# A helical minibinder against an SCO family protein

The starting design is a 79-residue helical minibinder, set against a largely helical patch on an SCO family protein from Pseudomonadota. All structures and binding outcomes here come from computation, not measurement.

Target sequence: MALTSEAARRLDIAAAPRVLPDVPLYDQTSAKLQLSDYRGAPVVLEFIYTTCPDVCLTLGTAFERLDAVLPPGVPLLSLSFDPADGPRRLGWFANRHGAEAPHWRVAGVEDPKARAALLERAGVVVIPDGAGGFVHNAGLYLIDGKGRLSRVFDPEDTNGVLDALLFIEG

Starting design: GAKKLYLEIPGDEGAVRYIMIRAERFVKKNKDKLKKMNDEELLKAAIEYNKENYKSKLIKKHIDKLNEATFLKFKEVLA

Backbone model:
Amino acid sequence: MALTSEAARRLDIAAAPRVLPDVPLYDQTSAKLQLSDYRGAPVVLEFIYTTCPDVCLTLGTAFERLDAVLPPGVPLLSLSFDPADGPRRLGWFANRHGAEAPHWRVAGVEDPKARAALLERAGVVVIPDGAGGFVHNAGLYLIDGKGRLSRVFDPEDTNGVLDALLFIEG
Amino acid sequence: GAKKLYLEIPGDEGAVRYIMIRAERFVKKNKDKLKKMNDEELLKAAIEYNKENYKSKLIKKHIDKLNEATFLKFKEVLA
């Protein structure tokens, strides 16, 4: 079984949703929370870094489309894996895309061990690109009400996310 | 009759499907209460439902169209 390929990862996640570790977060307003504070309802998650030129613009645009139609009970979380992204940089991303807490938080994980554990469990691969940026397997991540990563979608596939939310909510 | 909602937002056919299915489910869950409403009361219920469920600046730009579409979906499901 080729568990390292993206297709295999997505099949494994769908067949056996993965509990994500609870990690402390800080958001674009300098508010602090735990990832487990989202339990009780679905949350849509994406992994970004604020200085990303192309992929994170696509991810931010996808979240703008989702933000337009998701009810308050289904929040959005843009999570940075770049340790250099403090609240000011998270604010840049938030302002660019119109993200407003608490419905759409742009957040980071301060503790490097907690951040690494989250990325590993989610299957997010981050490779420095040698020019101050990163390459990563971009996607839209659906977290169910029990804090389990249940589906991964292509960055543009907001309709897939909405269909999956209808399935969970039905 | 109910008419197709068109919100003029990116990816709107999937967004409209999501919105209308949620409205349908709300009506089915609340059918006994909503069946007793006249058109004016049902429109007020649709407005309040949308006010509670949609907070984005982008959707608020289209709120009148959304309210009408939601009201028509309520009537369709109750018929």

The binder's helix 2 lies across the target's Val69, Leu70, Pro71, Leu162 and Leu166. Binder Tyr18 touches all of these and hydrogen-bonds to target Glu169, while binder Arg17 and Arg22 form salt bridges with Asp163 and Glu169. Pro10 in helix 1 meets target Arg65, and the stretch from Tyr54 to Leu58, leading into helix 4, reaches target Ala68, Val69, Pro72 and Glu100.

Each round mutates the running best and is compared with it. Throughout, residues cited with numbers below 60 belong to the binder, and the rest to the target.

## Helix 4 and the face of helix 2

Round 1 makes K57L, which for this binder is predicted to hinder binding. Lys57 in helix 4 forms a salt bridge with target Glu100, whereas leucine finds no lasting partner. The loss of that charge pair is the likely cost.

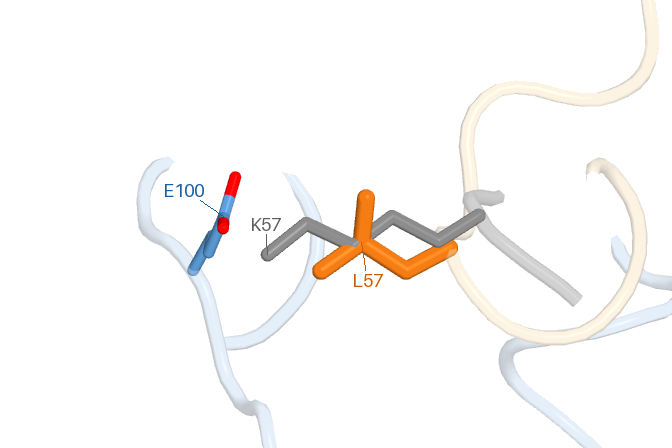
K57L beside Glu100, with the old side chain in gray, the new one in orange and target residues in blue. The close-ups each come from a single predicted structure, whose polar contacts are dashed; the text follows the consensus of the predictions, so the two can differ.

Round 2 combines P10L, Y18I and I59N, and the computed outcome is a large loss of binding. The model can no longer place the binder reliably. Isoleucine lacks the reach and hydroxyl of Tyr18, which makes that mutation a suspect, but the simultaneous changes in helices 1 and 4 prevent a firm assignment.

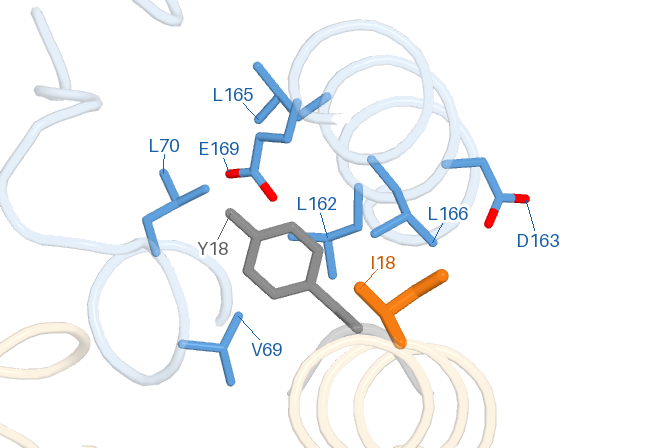
Y18I with target Val69, Leu70, Leu162, Leu166 and Glu169.

In round 3, I19Y is likely a major setback. Both side chains rest against target Val69 from helix 2, and binder Arg25 even gains a salt bridge to Glu169. The contacts do not explain the result, though a bulky ring may fit this spot poorly.

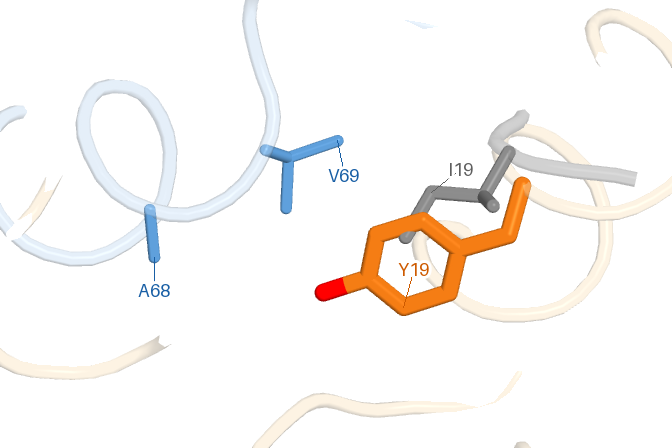
I19Y with target Ala68 and Val69.

For round 4, the model suggests that I9L leaves affinity about where it was. Ile9 in helix 1 has no persistent contact with the target, and the similarly hydrophobic leucine only grazes Val69. The mutation is not kept.

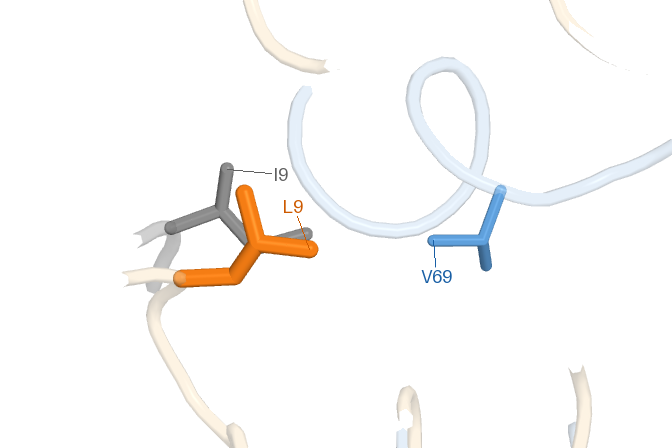
I9L near target Val69.

The Y18E variant of round 5 probably binds far less strongly. Tyrosine spreads its ring over the target's hydrophobic patch and hydrogen-bonds to Glu169; with glutamate, no dependable pose emerges. A carboxylate would sit badly among leucines and beside another acid. Both replacements tried here remove the ring and hydroxyl, and this one isolates the position's importance.

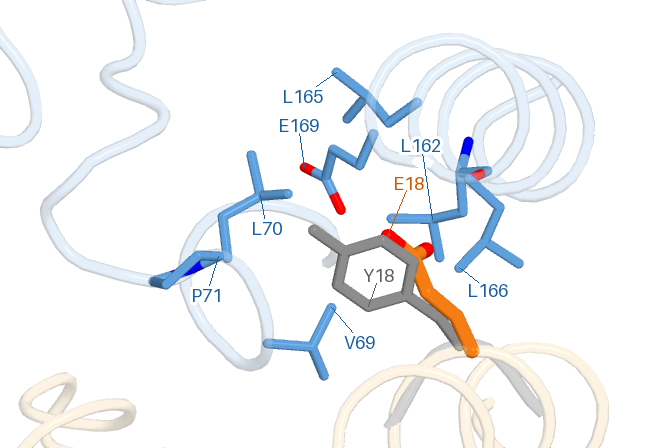
Y18E, laid onto the earlier design's pose, with target Val69, Leu70, Pro71, Leu162, Leu166 and Glu169.

## The flanks around Ala68 and Val69

Round 6 brings P10H, Y54I and K57R, which together are predicted to hinder binding severely. His10 gives up proline's contact with target Arg65. In the loop, Ile54 merely brushes Ala68, where tyrosine lay against Val69. Arg57 keeps its positive charge but not the bridge to Glu100. Any of these losses could contribute.

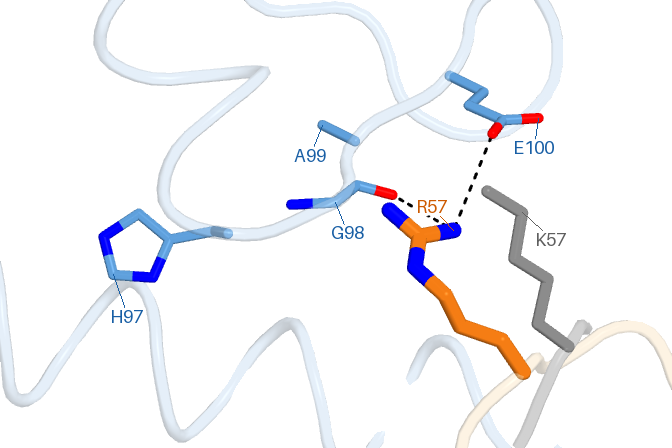
K57R with target His97, Gly98, Ala99 and Glu100.

In round 7, the modelled outcome of I59M is a gain in binding. Both residues touch target Ala68 only lightly from helix 4, and binder Tyr18 loses its contact with Val69, so the contacts offer no clear reason. Flexible, unbranched methionine may simply settle better at this edge. The variant becomes the running best.

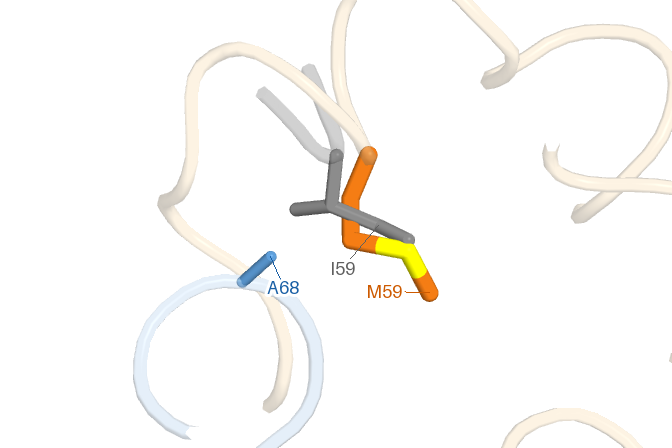
I59M beside target Ala68.

Round 8, with P10L, L58I and the reversion M59I, is likely a wash. Leu10 meets target Val69 in place of Arg65, Ile58 leaves Ala68 and skims Glu64, and Ile59 still brushes Ala68. Tyr18 regains Val69 and Ser56 meets Asp67, but Arg25 stops resting against Leu166, and the hydrogen bonds from Gly11 to Asn159 and Ser56 to Ala68 disappear. Gains and losses may cancel, and the running best stands.

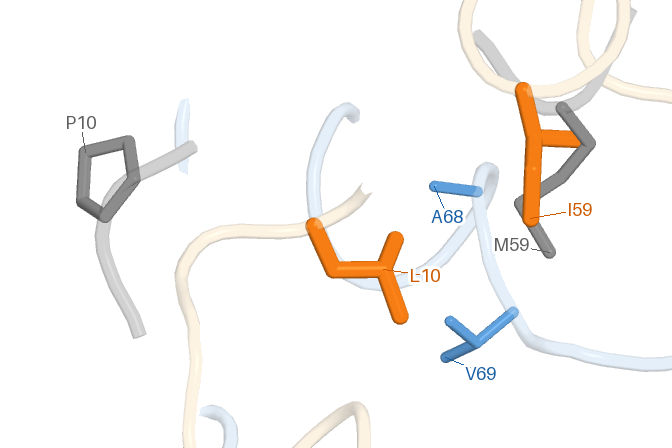
P10L and M59I with target Ala68 and Val69, the old binder laid onto the new pose.

In round 9, the model suggests that L7V leaves affinity lower than before. Leu7 in helix 1 just reaches target Val69, and the shorter valine does not. Tyr18 recovers Val69, but Pro10 loses Arg65 and the Gly11 backbone loses its bond to Asn159. Leucine may help hold this part of the binder in position.

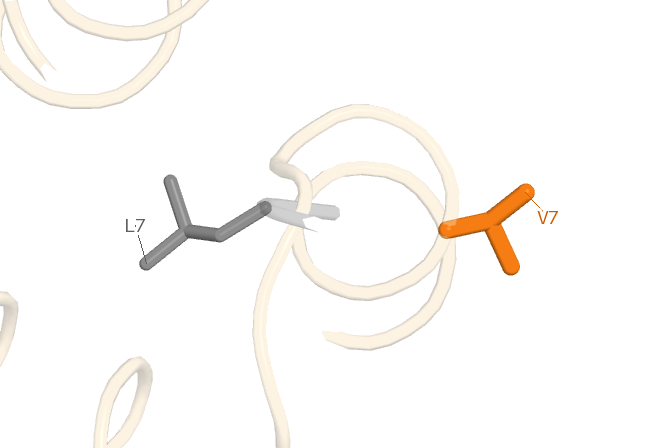
L7V, with the old binder laid onto the new pose and no target residue close enough to draw.

The S56I variant of round 10 probably binds much less strongly. Ser56, in the loop before helix 4, nestles against target Ala68 and hydrogen-bonds to its backbone; isoleucine does neither. Leu58 also loses Ala68 and Gly11 loses Asn159, although Lys55 gains a salt bridge to Asp67 and Tyr18 regains Val69. A bulky, branched residue plausibly unseats a loop suited to a small polar one.

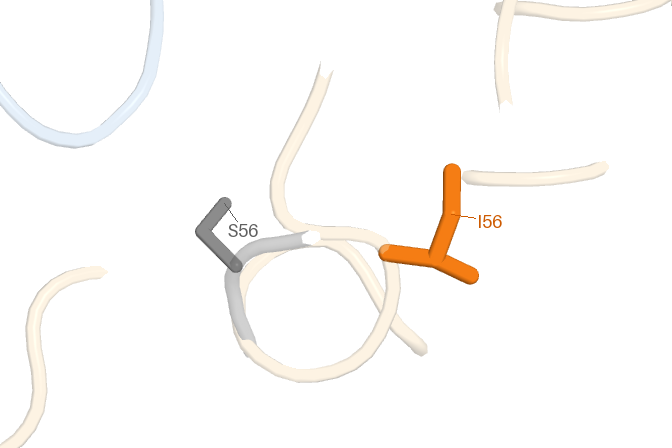
S56I, with the old binder laid onto the new pose and no target residue near enough to show.

## Helix 2 and the rim near Pro71

Round 11 combines R17K, I21R and M59Q, which are predicted to hinder binding greatly. Lys17 keeps the salt bridge to target Asp163 and also touches Leu166. Arg21 still lies against Leu166, but brings a charge where isoleucine offered only hydrocarbon. Gln59 drifts from Ala68. Tyr18 regains Val69, while the links from Pro10 to Arg65, Gly11 to Asn159 and Ser56 to the Ala68 backbone are lost. No single mutation can be blamed.

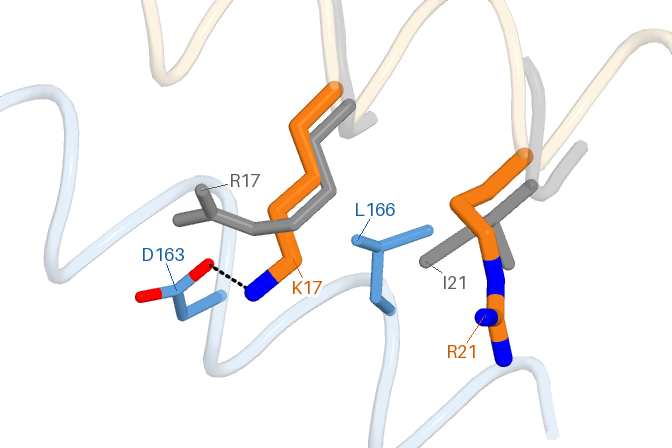
R17K and I21R with target Asp163 and Leu166.

In round 12, the computed outcome of N53H is a loss of binding. Asparagine and histidine alike sit in helix 3 at the fringe of target Leu70, Pro71 and Pro72. These faint, unchanged contacts leave the loss unexplained.

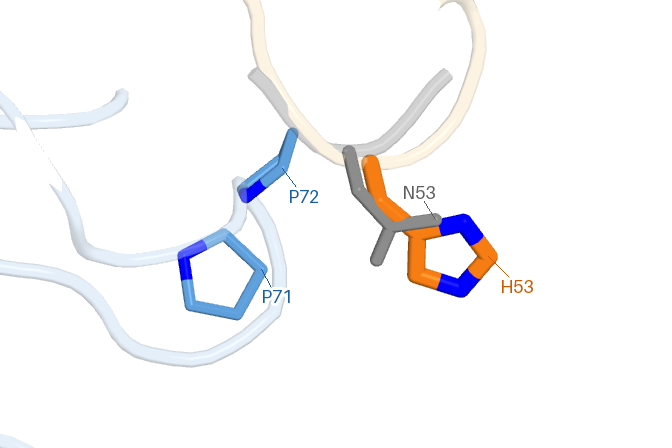
N53H beside target Pro71 and Pro72.

Round 13, with P10L, A15Q and L58F, is likely an improvement. Leu10 trades target Arg65 for Val69, a hydrophobic match. In helix 2, Ala15 only skirted Val69, Asn159 and Leu162, whereas the longer Gln15 presses against Val69 and hydrogen-bonds to the Arg65 backbone. Phe58 touches Ala68 more lightly than leucine did.

Elsewhere, Tyr18 regains Val69, Lys57 bridges to Glu100 again, Ser56 shifts from Ala68 to Asp67, and Gly11 releases Asn159. Fuller burial of Val69 may contribute, but Leu10 also met it in round 8 without a net gain, and none of the mutations is tested alone. All three join Met59 in the running best.

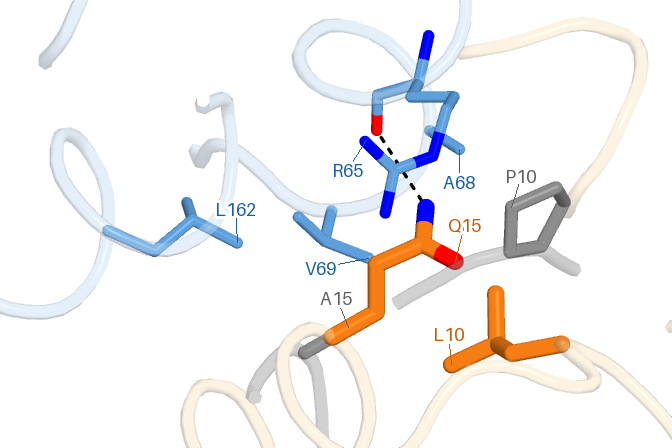
A15Q and P10L with target Arg65, Ala68, Val69 and Leu162.

For round 14, the model suggests that N53M leaves affinity essentially unchanged. Methionine skims target Leu70, Pro71 and Pro72 just as asparagine does. Its tolerance argues against size alone as the trouble with histidine. Asn53 stays.

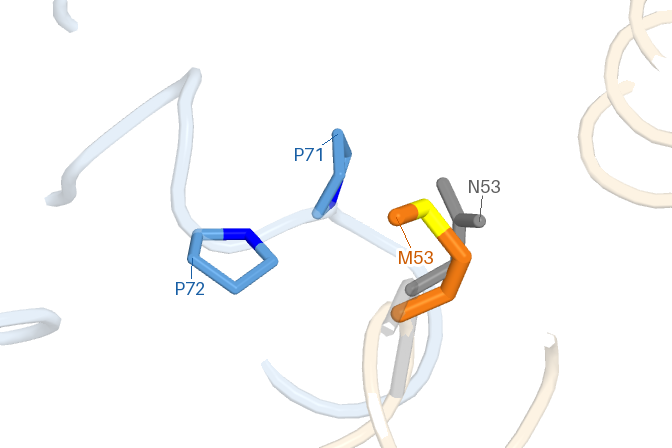
N53M beside target Pro71 and Pro72.

The Q15D variant of round 15 probably binds about as strongly. Aspartate keeps the contact with target Val69 and exchanges the hydrogen bond to Arg65's backbone for a salt bridge with its side chain. Either polar link seems to serve, and Gln15 is retained.

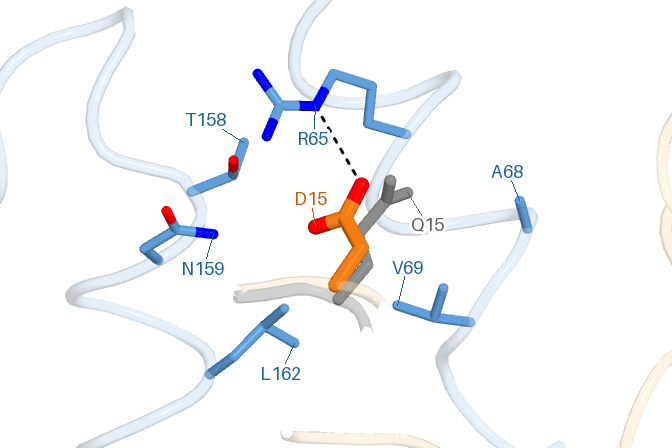
Q15D with target Arg65, Val69, Asn159 and Leu162.

Round 16 makes R22M, which for this binder is predicted to be binding-neutral. Arg22 lies against target Pro71 and pairs with Glu169, while methionine turns to Leu166. The new hydrophobic contact may offset the lost ones. The running best is unchanged.

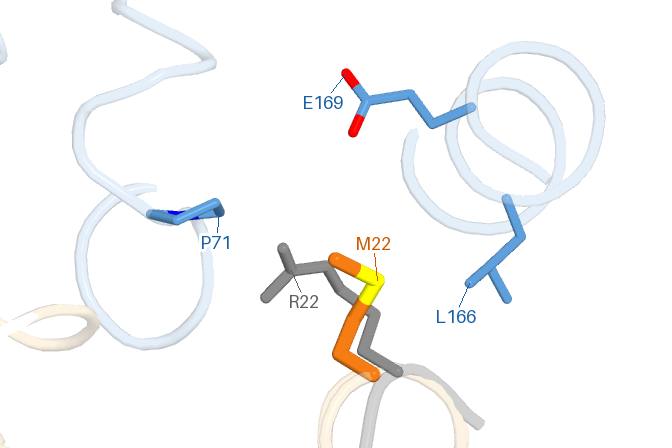
R22M with target Pro71, Leu166 and Glu169.

## The whole interface

The best design overall is that of round 13, carrying P10L, A15Q, L58F and I59M. It is predicted to bind far better than the start, with a confidently modelled interface.

Final design: GAKKLYLEILGDEGQVRYIMIRAERFVKKNKDKLKKMNDEELLKAAIEYNKENYKSKFMKKHIDKLNEATFLKFKEVLA

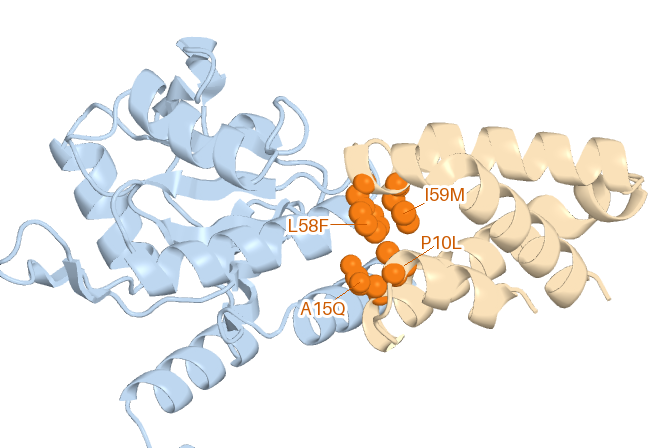
The final complex, with the target pale blue, the binder pale orange and the side chains that differ from the start as orange spheres.

The predictions favor a binder that covers the target's Val69, Leu70, Leu162 and Leu166 with hydrophobic side chains. Tyr18 is central, supplying both a broad ring and a hydroxyl for Glu169. Leu10, Ile19 and Tyr54 surround Val69, Ile21 covers Leu166, and methionine is preferred to isoleucine at position 59, beside Ala68.

Around this core, the favored design has polar partners: Lys57 for Glu100, Arg17 for Asp163, and Asp12 for Arg65 and Asn159. Position 15 accepts glutamine or aspartate facing Arg65, and position 22 accepts arginine or methionine.

The predictions argue against an acid at position 18, tyrosine at 19, a bulky hydrophobic residue in place of Ser56, leucine at 57, histidine at 53 and shortening Leu7 to valine.